# Editing a minibinder against streptococcal ATP synthase subunit delta

The target, from *Streptococcus* ATP synthase subunit delta: MDKKEMLLVDSYAAPFVQLVIEKNQSQLVFPIMDQVLDLVAETQLTGFLNNIAVPKDKKAEILQSFLPTGSELVDHLFKVLIQNQREELLEAILKESLSRLEVETNMFEVILESAYALSEEQLAALLPLVQEKMKIGVRTVRQVIDQDLIGGFVITANHKRIDASIRNQLQTVKEKMK

The starting minibinder, 68 residues long: NFEKLILRLKILMMFYNFFKEELEKMGDDDEEAEEIMEKLEILAKKIEKIKKKIKREKKKKKKKKKKQ

The predicted pose of the binder on its target:
Amino acid sequence: MDKKEMLLVDSYAAPFVQLVIEKNQSQLVFPIMDQVLDLVAETQLTGFLNNIAVPKDKKAEILQSFLPTGSELVDHLFKVLIQNQREELLEAILKESLSRLEVETNMFEVILESAYALSEEQLAALLPLVQEKMKIGVRTVRQVIDQDLIGGFVITANHKRIDASIRNQLQTVKEKMK
Amino acid sequence: NFEKLILRLKILMMFYNFFKEELEKMGDDDEEAEEIMEKLEILAKKIEKIKKKIKREKKKKKKKKKKQ
Repeated sequence: MDKKEMLLVDSYAAPFVQLVIEKNQSQLVFPIMDQVLDLVAETQLTGFLNNIAVPKDKKAEILQSFLPTGSELVDHLFKVLIQNQREELLEAILKESLSRLEVETNMFEVILESAYALSEEQLAALLPLVQEKMKIGVRTVRQVIDQDLIGGFVITANHKRIDASIRNQLQTVKEKMK
Repeated sequence: NFEKLILRLKILMMFYNFFKEELEKMGDDDEEAEEIMEKLEILAKKIEKIKKKIKREKKKKKKKKKKQ
């Protein structure tokens, strides 16, 4: 994304995020933005919206089909993008808005890497430790399977990482044996 | 979610109709026509799968309504 487009995306995302925070609606807006972003990815909508052969009224019609989203603030954002003929920026604006909201609320997606999927009991025991160690709230958890870990887990959130894998523990044992 | 399936179907059908109209404008010798036909085939398969899911969800809703 070039510098000019980044500035334009910011010009939509910043005021939207400010309103969500002022109205204390982040808990409502988080799942709505996740759902829209999932649908945009599943249909490859951004590619269609960037296609110059697609008439402007078709691009507007597609965004209108999301309304009502469940949030008046999200609905207003969609309507502004339609009015300004900037439908192609929807995905970028929602991603930037999501990132800003995570920082402002201190509620983050936690990426959990493990050799095997953790049980519900293991997750329930782990999340309070993540919150305490990283000083964050957990908005959602994304599990990623990586068998190279051998066992244990790696937690990533807010650009911080906790490596409690067996791979790492074996390295610690080697250091102690020196 | 039933409403998410309906919306996905609507969006994919809009894509399908757009590419179908583009193909109808092309001559037999247009080199882009093969790419568009492939897109239409992929879209048609996705649309059919979603229509089947919607039909199953309608049956579930009809059964719940009778139990009320």

The site is mostly helical. The target offers hydrophobic side chains, including Leu39, Phe48, Ile62 and Phe66, alongside polar Glu42, Thr43 and Ser65 and a loop carrying Val54 and Pro55. The binder lays its first helix across them.

Every structure and effect here comes from computational prediction, not measurement. Each variant is made from, and compared with, the best design so far: the working design. Edited residues are always the binder's.

## 1. Positions 7, 11 and 18

We put tyrosine in place of Leu7, alanine in place of Ile11 and lysine in place of Phe18. Leu7 and Ile11 share target Leu39 and Phe66, while Phe18 meets target Phe48 and the loop. Does this render the binder less effective?

Yes, far less, in prediction. No reliable pose emerges, so lost hydrophobic packing is only a plausible explanation.

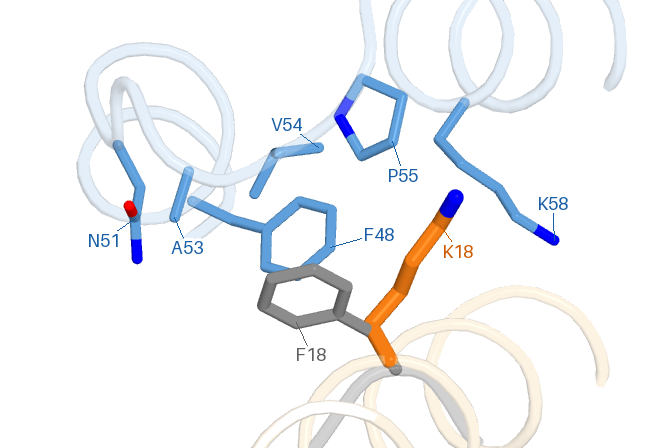
Lysine (orange) in place of Phe18 (gray), laid onto the earlier pose near target Phe48, Val54 and Pro55 (blue). In every panel, a dashed line is a polar contact in that particular model; the text follows the consensus of the predictions, so the two can differ.

## 2. Position 4

Lys4 forms a salt bridge with target Glu42. Is tyrosine in place of Lys4 a gain-of-affinity edit?

Yes, predicted affinity improves. The ring lies against target Gln35, Val36 and Leu39, and binder Asn1 gains a hydrogen bond to target Gln35. Covering this surface may be worth more than the salt bridge. Tyr4 enters the working design.

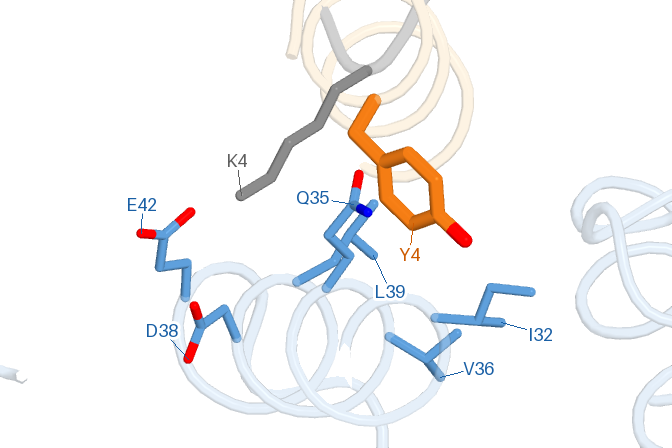
Tyrosine in place of Lys4, with target Gln35, Val36, Leu39 and Glu42.

## 3. Positions 7, 11 and 19

Take tyrosine in place of Leu7, leucine in place of Ile11 and leucine in place of Phe19. The first two originals touch target Leu39 and Phe66, the third target Phe48. Would you judge this a better or a worse binder?

A far worse one, as modelled. Without a trustworthy pose, contacts cannot tell us why.

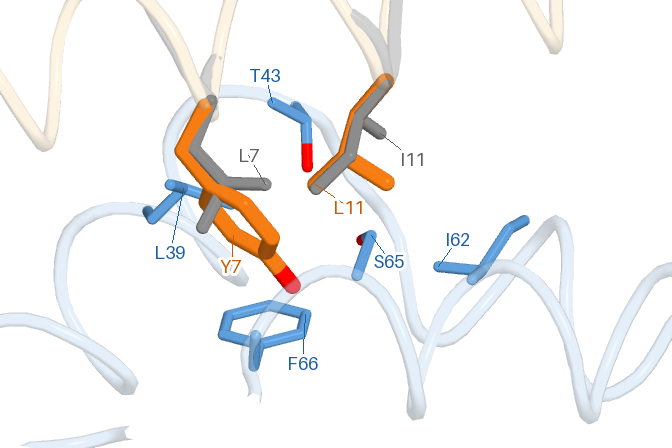
Leucine in place of Ile11 and tyrosine in place of Leu7, laid onto the earlier pose near target Leu39 and Phe66.

## 4. Positions 7, 11 and 15

Leu7 and Ile11 cover target Leu39 and Phe66; Phe15 meets target Thr43, Leu45 and Phe48. With isoleucine in place of Leu7, valine in place of Ile11 and tyrosine in place of Phe15, should we expect improvement?

No, expect a steep decline. The binder's placement becomes uncertain, and we cannot single out one edit.

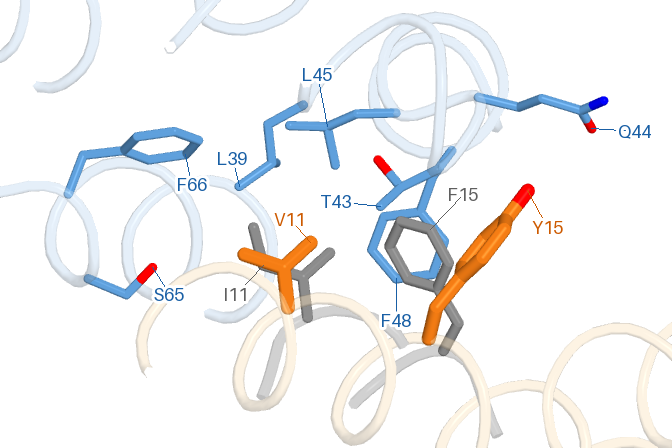
Valine in place of Ile11 and tyrosine in place of Phe15, with target Thr43 and Phe48.

## 5. Position 18

Phe18 rests on target Phe48, Ala53, Val54 and Pro55. With tyrosine in place of Phe18, does the variant gain or lose affinity?

It loses predicted affinity. Tyrosine hydrogen-bonds to the backbone of target Ala53, but binder Asn1 and Arg8 lose contacts with target Gln35 and Leu39, respectively. Perhaps the new bond does not repay stripping water from the hydroxyl.

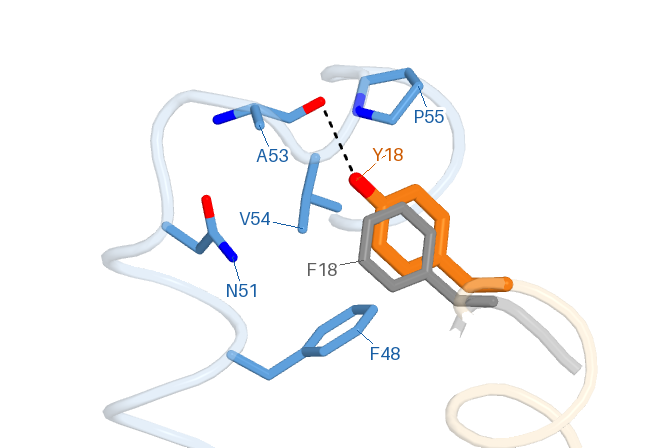
Tyrosine in place of Phe18, with target Phe48, Ala53 and Pro55.

## 6. Positions 7, 8 and 10

Leu7 and Lys10 both touch target Ser65, and Arg8 pairs with target Glu42. Do isoleucine in place of Leu7, lysine in place of Arg8 and methionine in place of Lys10 make binding less effective?

Yes, predicted binding weakens. The salt bridge survives, but contact with target Ser65 nearly vanishes, position 8 leaves target Thr43, and binder Asn1 loses its hydrogen bond. These losses may add up.

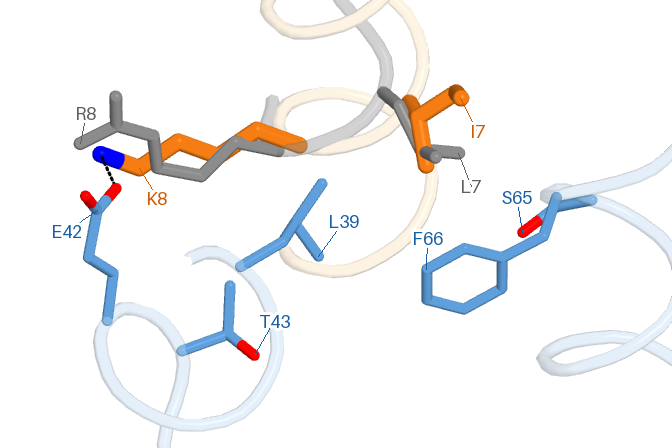
Isoleucine in place of Leu7 and lysine in place of Arg8, with target Glu42 and Ser65.

## 7. Positions 7, 11 and 12

Consider phenylalanine in place of Leu7, valine in place of Ile11 and alanine in place of Leu12. Between them, the originals cover target Leu39, Thr43 and Phe66. Is this a gain in affinity?

No, computed affinity falls sharply, and no convincing pose appears. Adding bulk at one position while trimming two others may spoil the fit.

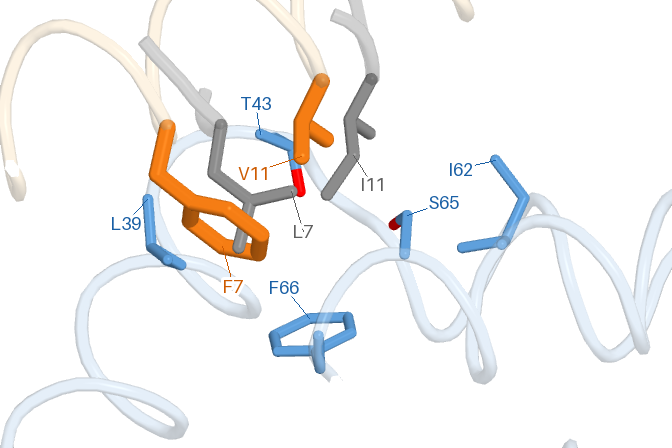
Valine in place of Ile11 and phenylalanine in place of Leu7, with target Leu39 and Phe66.

## 8. Position 15

Phe15 lies against target Thr43, Leu45 and Phe48. How would you assess glutamine in place of Phe15: a better binder or a worse one?

A better binder, by prediction. Glutamine keeps contact with target Phe48 and hydrogen-bonds to the backbone of target Thr43, probably satisfying a polar group that a phenyl ring cannot. Gln15 joins Tyr4 in the working design.

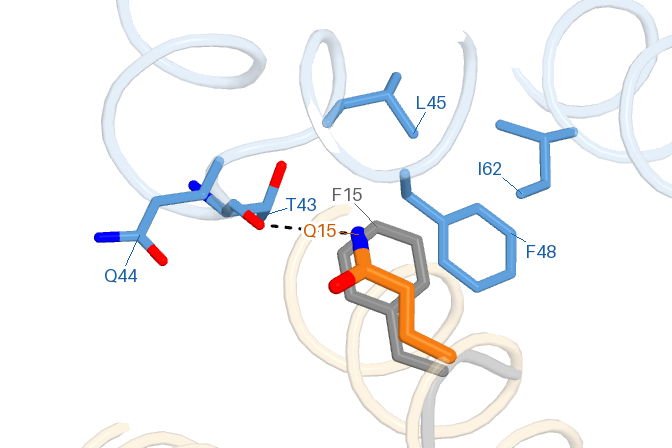
Glutamine in place of Phe15, with target Thr43, Leu45 and Phe48.

## 9. Position 7

Leu7 touches target Leu39, Ser65 and Phe66. If we introduce methionine in place of Leu7, should the binder improve?

No, expect no meaningful change. Methionine reaches the same residues, apparently doing the same job, although binder Tyr4 gains a hydrogen bond to target Asp38. We keep leucine.

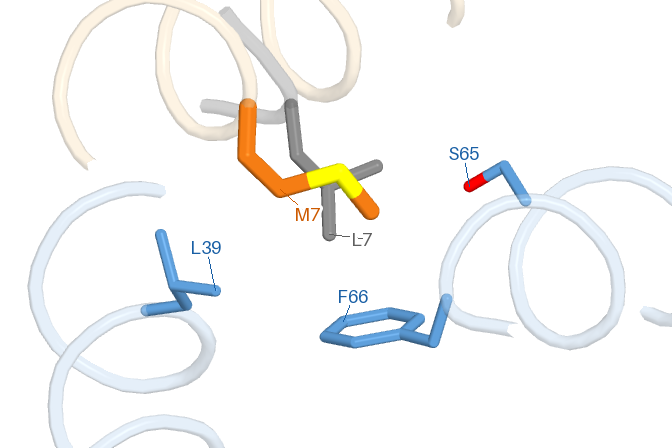
Methionine in place of Leu7, with target Leu39, Ser65 and Phe66.

## 10. Positions 4, 11 and 43

Now try histidine in place of Tyr4, leucine in place of Ile11 and phenylalanine in place of Leu43. Tyr4 and Ile11 share target Leu39; Leu43, on the binder's second helix, has no consistent target contact. Is affinity gained or lost?

Neither; predicted affinity holds. His4 trades target Gln35 and Val36 for a hydrogen bond to target Glu42, Leu11 adds target Leu45 and Ile62, and Phe43 grazes the target. Gains and losses may cancel, and the working design stands.

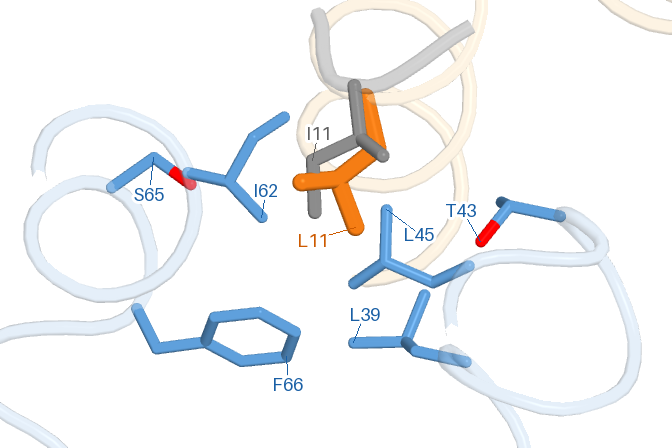
Leucine in place of Ile11, with target Leu45, Ile62 and Phe66.

## 11. Position 15

Gln15 bonds to the backbone of target Thr43 and touches target Phe48. Does threonine in place of Gln15 make the binder less effective?

Yes, predicted binding is much weaker, with no dependable pose. Threonine is also polar, but may be too short to reach that backbone, and its branching suits a helix less well.

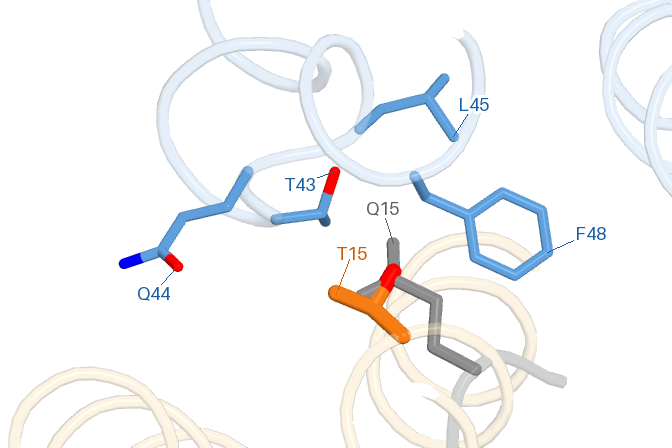
Threonine in place of Gln15, with target Thr43 and Phe48.

## 12. Positions 11, 12 and 46

Ile11 touches target Leu39, Thr43 and Phe66, Leu12 meets target Thr43, and Lys46 brushes target Glu42 and Gln44. Does threonine in place of all three raise affinity?

No, it greatly reduces predicted affinity. Thr11 meets target Leu39 and Leu45 but loses Thr43 and Phe66, Thr12 hardly reaches the target, and Thr46 makes no lasting contact. Thinner hydrophobic packing is a likely cause.

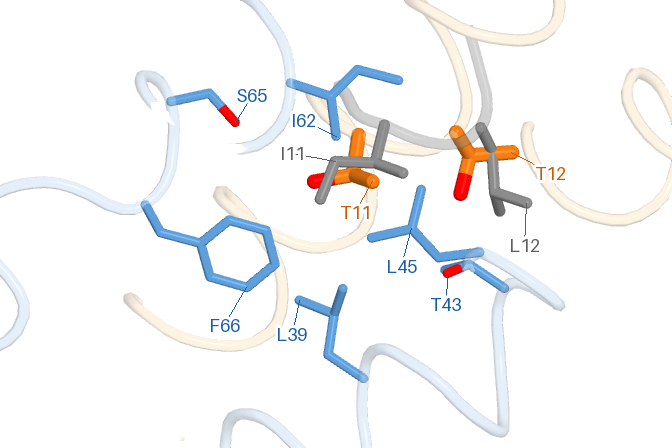
Threonine in place of Ile11 and Leu12, with target Leu39, Thr43 and Phe66.

## 13. Position 7

Return to Leu7, against target Leu39, Ser65 and Phe66. Would you say isoleucine in place of Leu7 makes a better or a worse binder?

Neither; the prediction stays comparable. Ile7 gives up target Ser65, and binder Ile11 leaves target Leu39, suggesting that those contacts are dispensable here. The edit is not kept.

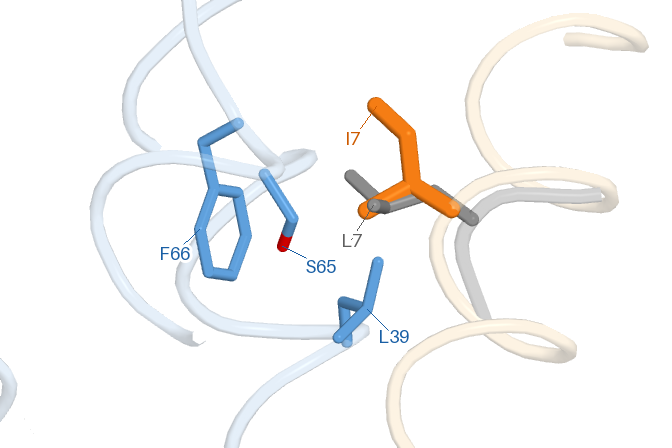
Isoleucine in place of Leu7, with target Leu39, Ser65 and Phe66.

## 14. Positions 4, 12 and 15

Tyr4 covers target Gln35, Val36 and Leu39, while Leu12 and Gln15 engage target Thr43. Should we expect improvement from leucine in place of Tyr4, phenylalanine in place of Leu12 and leucine in place of Gln15?

No, expect a large decline. Phe12 adds target Glu42, but Leu4 retains only target Gln35, and Leu15 packs without the backbone hydrogen bond. Either loss could contribute.

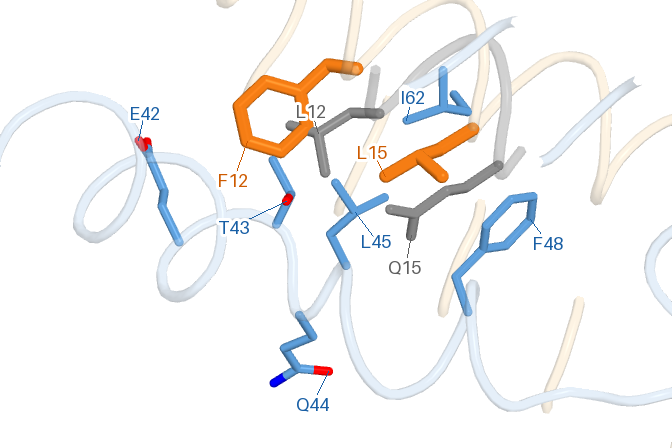
Leucine in place of Gln15 and phenylalanine in place of Leu12, with target Glu42, Thr43 and Phe48.

## 15. Position 7

Lysine in place of Leu7 puts a charge where leucine meets target Leu39, Ser65 and Phe66. Tell me, does affinity rise or fall?

Neither; computed affinity is about unchanged. Lysine still leans on target Phe66 and hydrogen-bonds to the target backbone at Phe66 and Pro68, perhaps offsetting lost packing. Leucine stays.

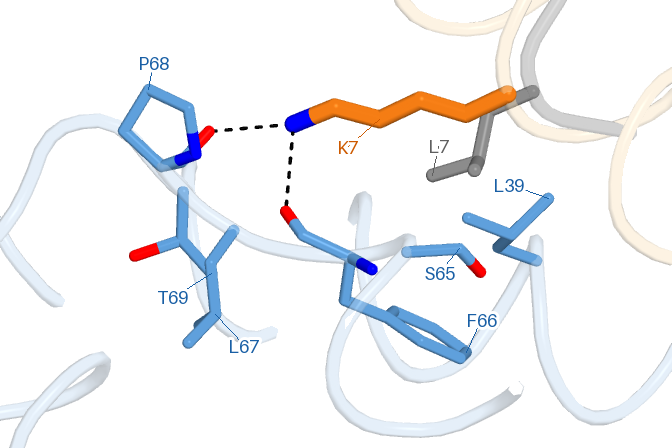
Lysine in place of Leu7, with target Phe66 and Pro68.

## 16. Positions 4, 7 and 11

We combine histidine in place of Tyr4, methionine in place of Leu7 and leucine in place of Ile11. All three originals touch target Leu39, and the latter two target Phe66. Is the binder rendered less effective?

No, it is predicted to be more effective, and all three edits are kept. His4 hydrogen-bonds to target Glu42, Met7 preserves leucine's contacts, Leu11 meets target Thr43, Ile62 and Phe66, and binder Met14 gains target Ser65. Each edit has appeared in a neutral variant, so the benefit may depend on how they fit together.

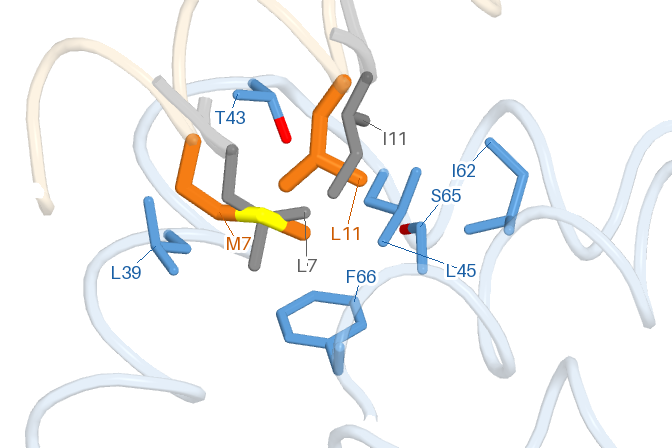
Leucine in place of Ile11 and methionine in place of Leu7, with target Leu39, Ile62 and Phe66.

## What this target wants

The best design carries His4, Met7, Leu11 and Gln15. Its interface is confidently modelled, and it is predicted to bind far better than the starting design.

Its sequence: NFEHLIMRLKLLMMQYNFFKEELEKMGDDDEEAEEIMEKLEILAKKIEKIKKKIKREKKKKKKKKKKQ

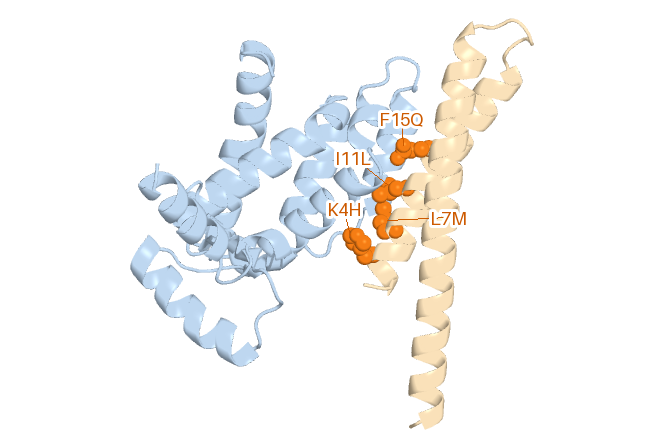
The final complex, with the target pale blue, the binder pale orange and side chains that differ from the start as orange spheres.

The predictions favor a binder helix that combines hydrophobic packing with well-placed polar groups. Binder Met7, Leu11, Leu12 and Met14 cover target Leu39, Thr43, Ile62 and Phe66, while binder Phe18 and Phe19 meet target Phe48. Binder Gln15 reaches the backbone of target Thr43, and binder Arg8 pairs with target Glu42. At position 4, they favor tyrosine or histidine against target Leu39. Position 7 is forgiving, accepting leucine, methionine, isoleucine or lysine.

They disfavor threonine at position 15 and tyrosine at 18, so polarity or an extra hydrogen bond is not enough by itself. Aromatic rings at 7 and smaller side chains at 11 also look risky, although that evidence comes only from combined edits.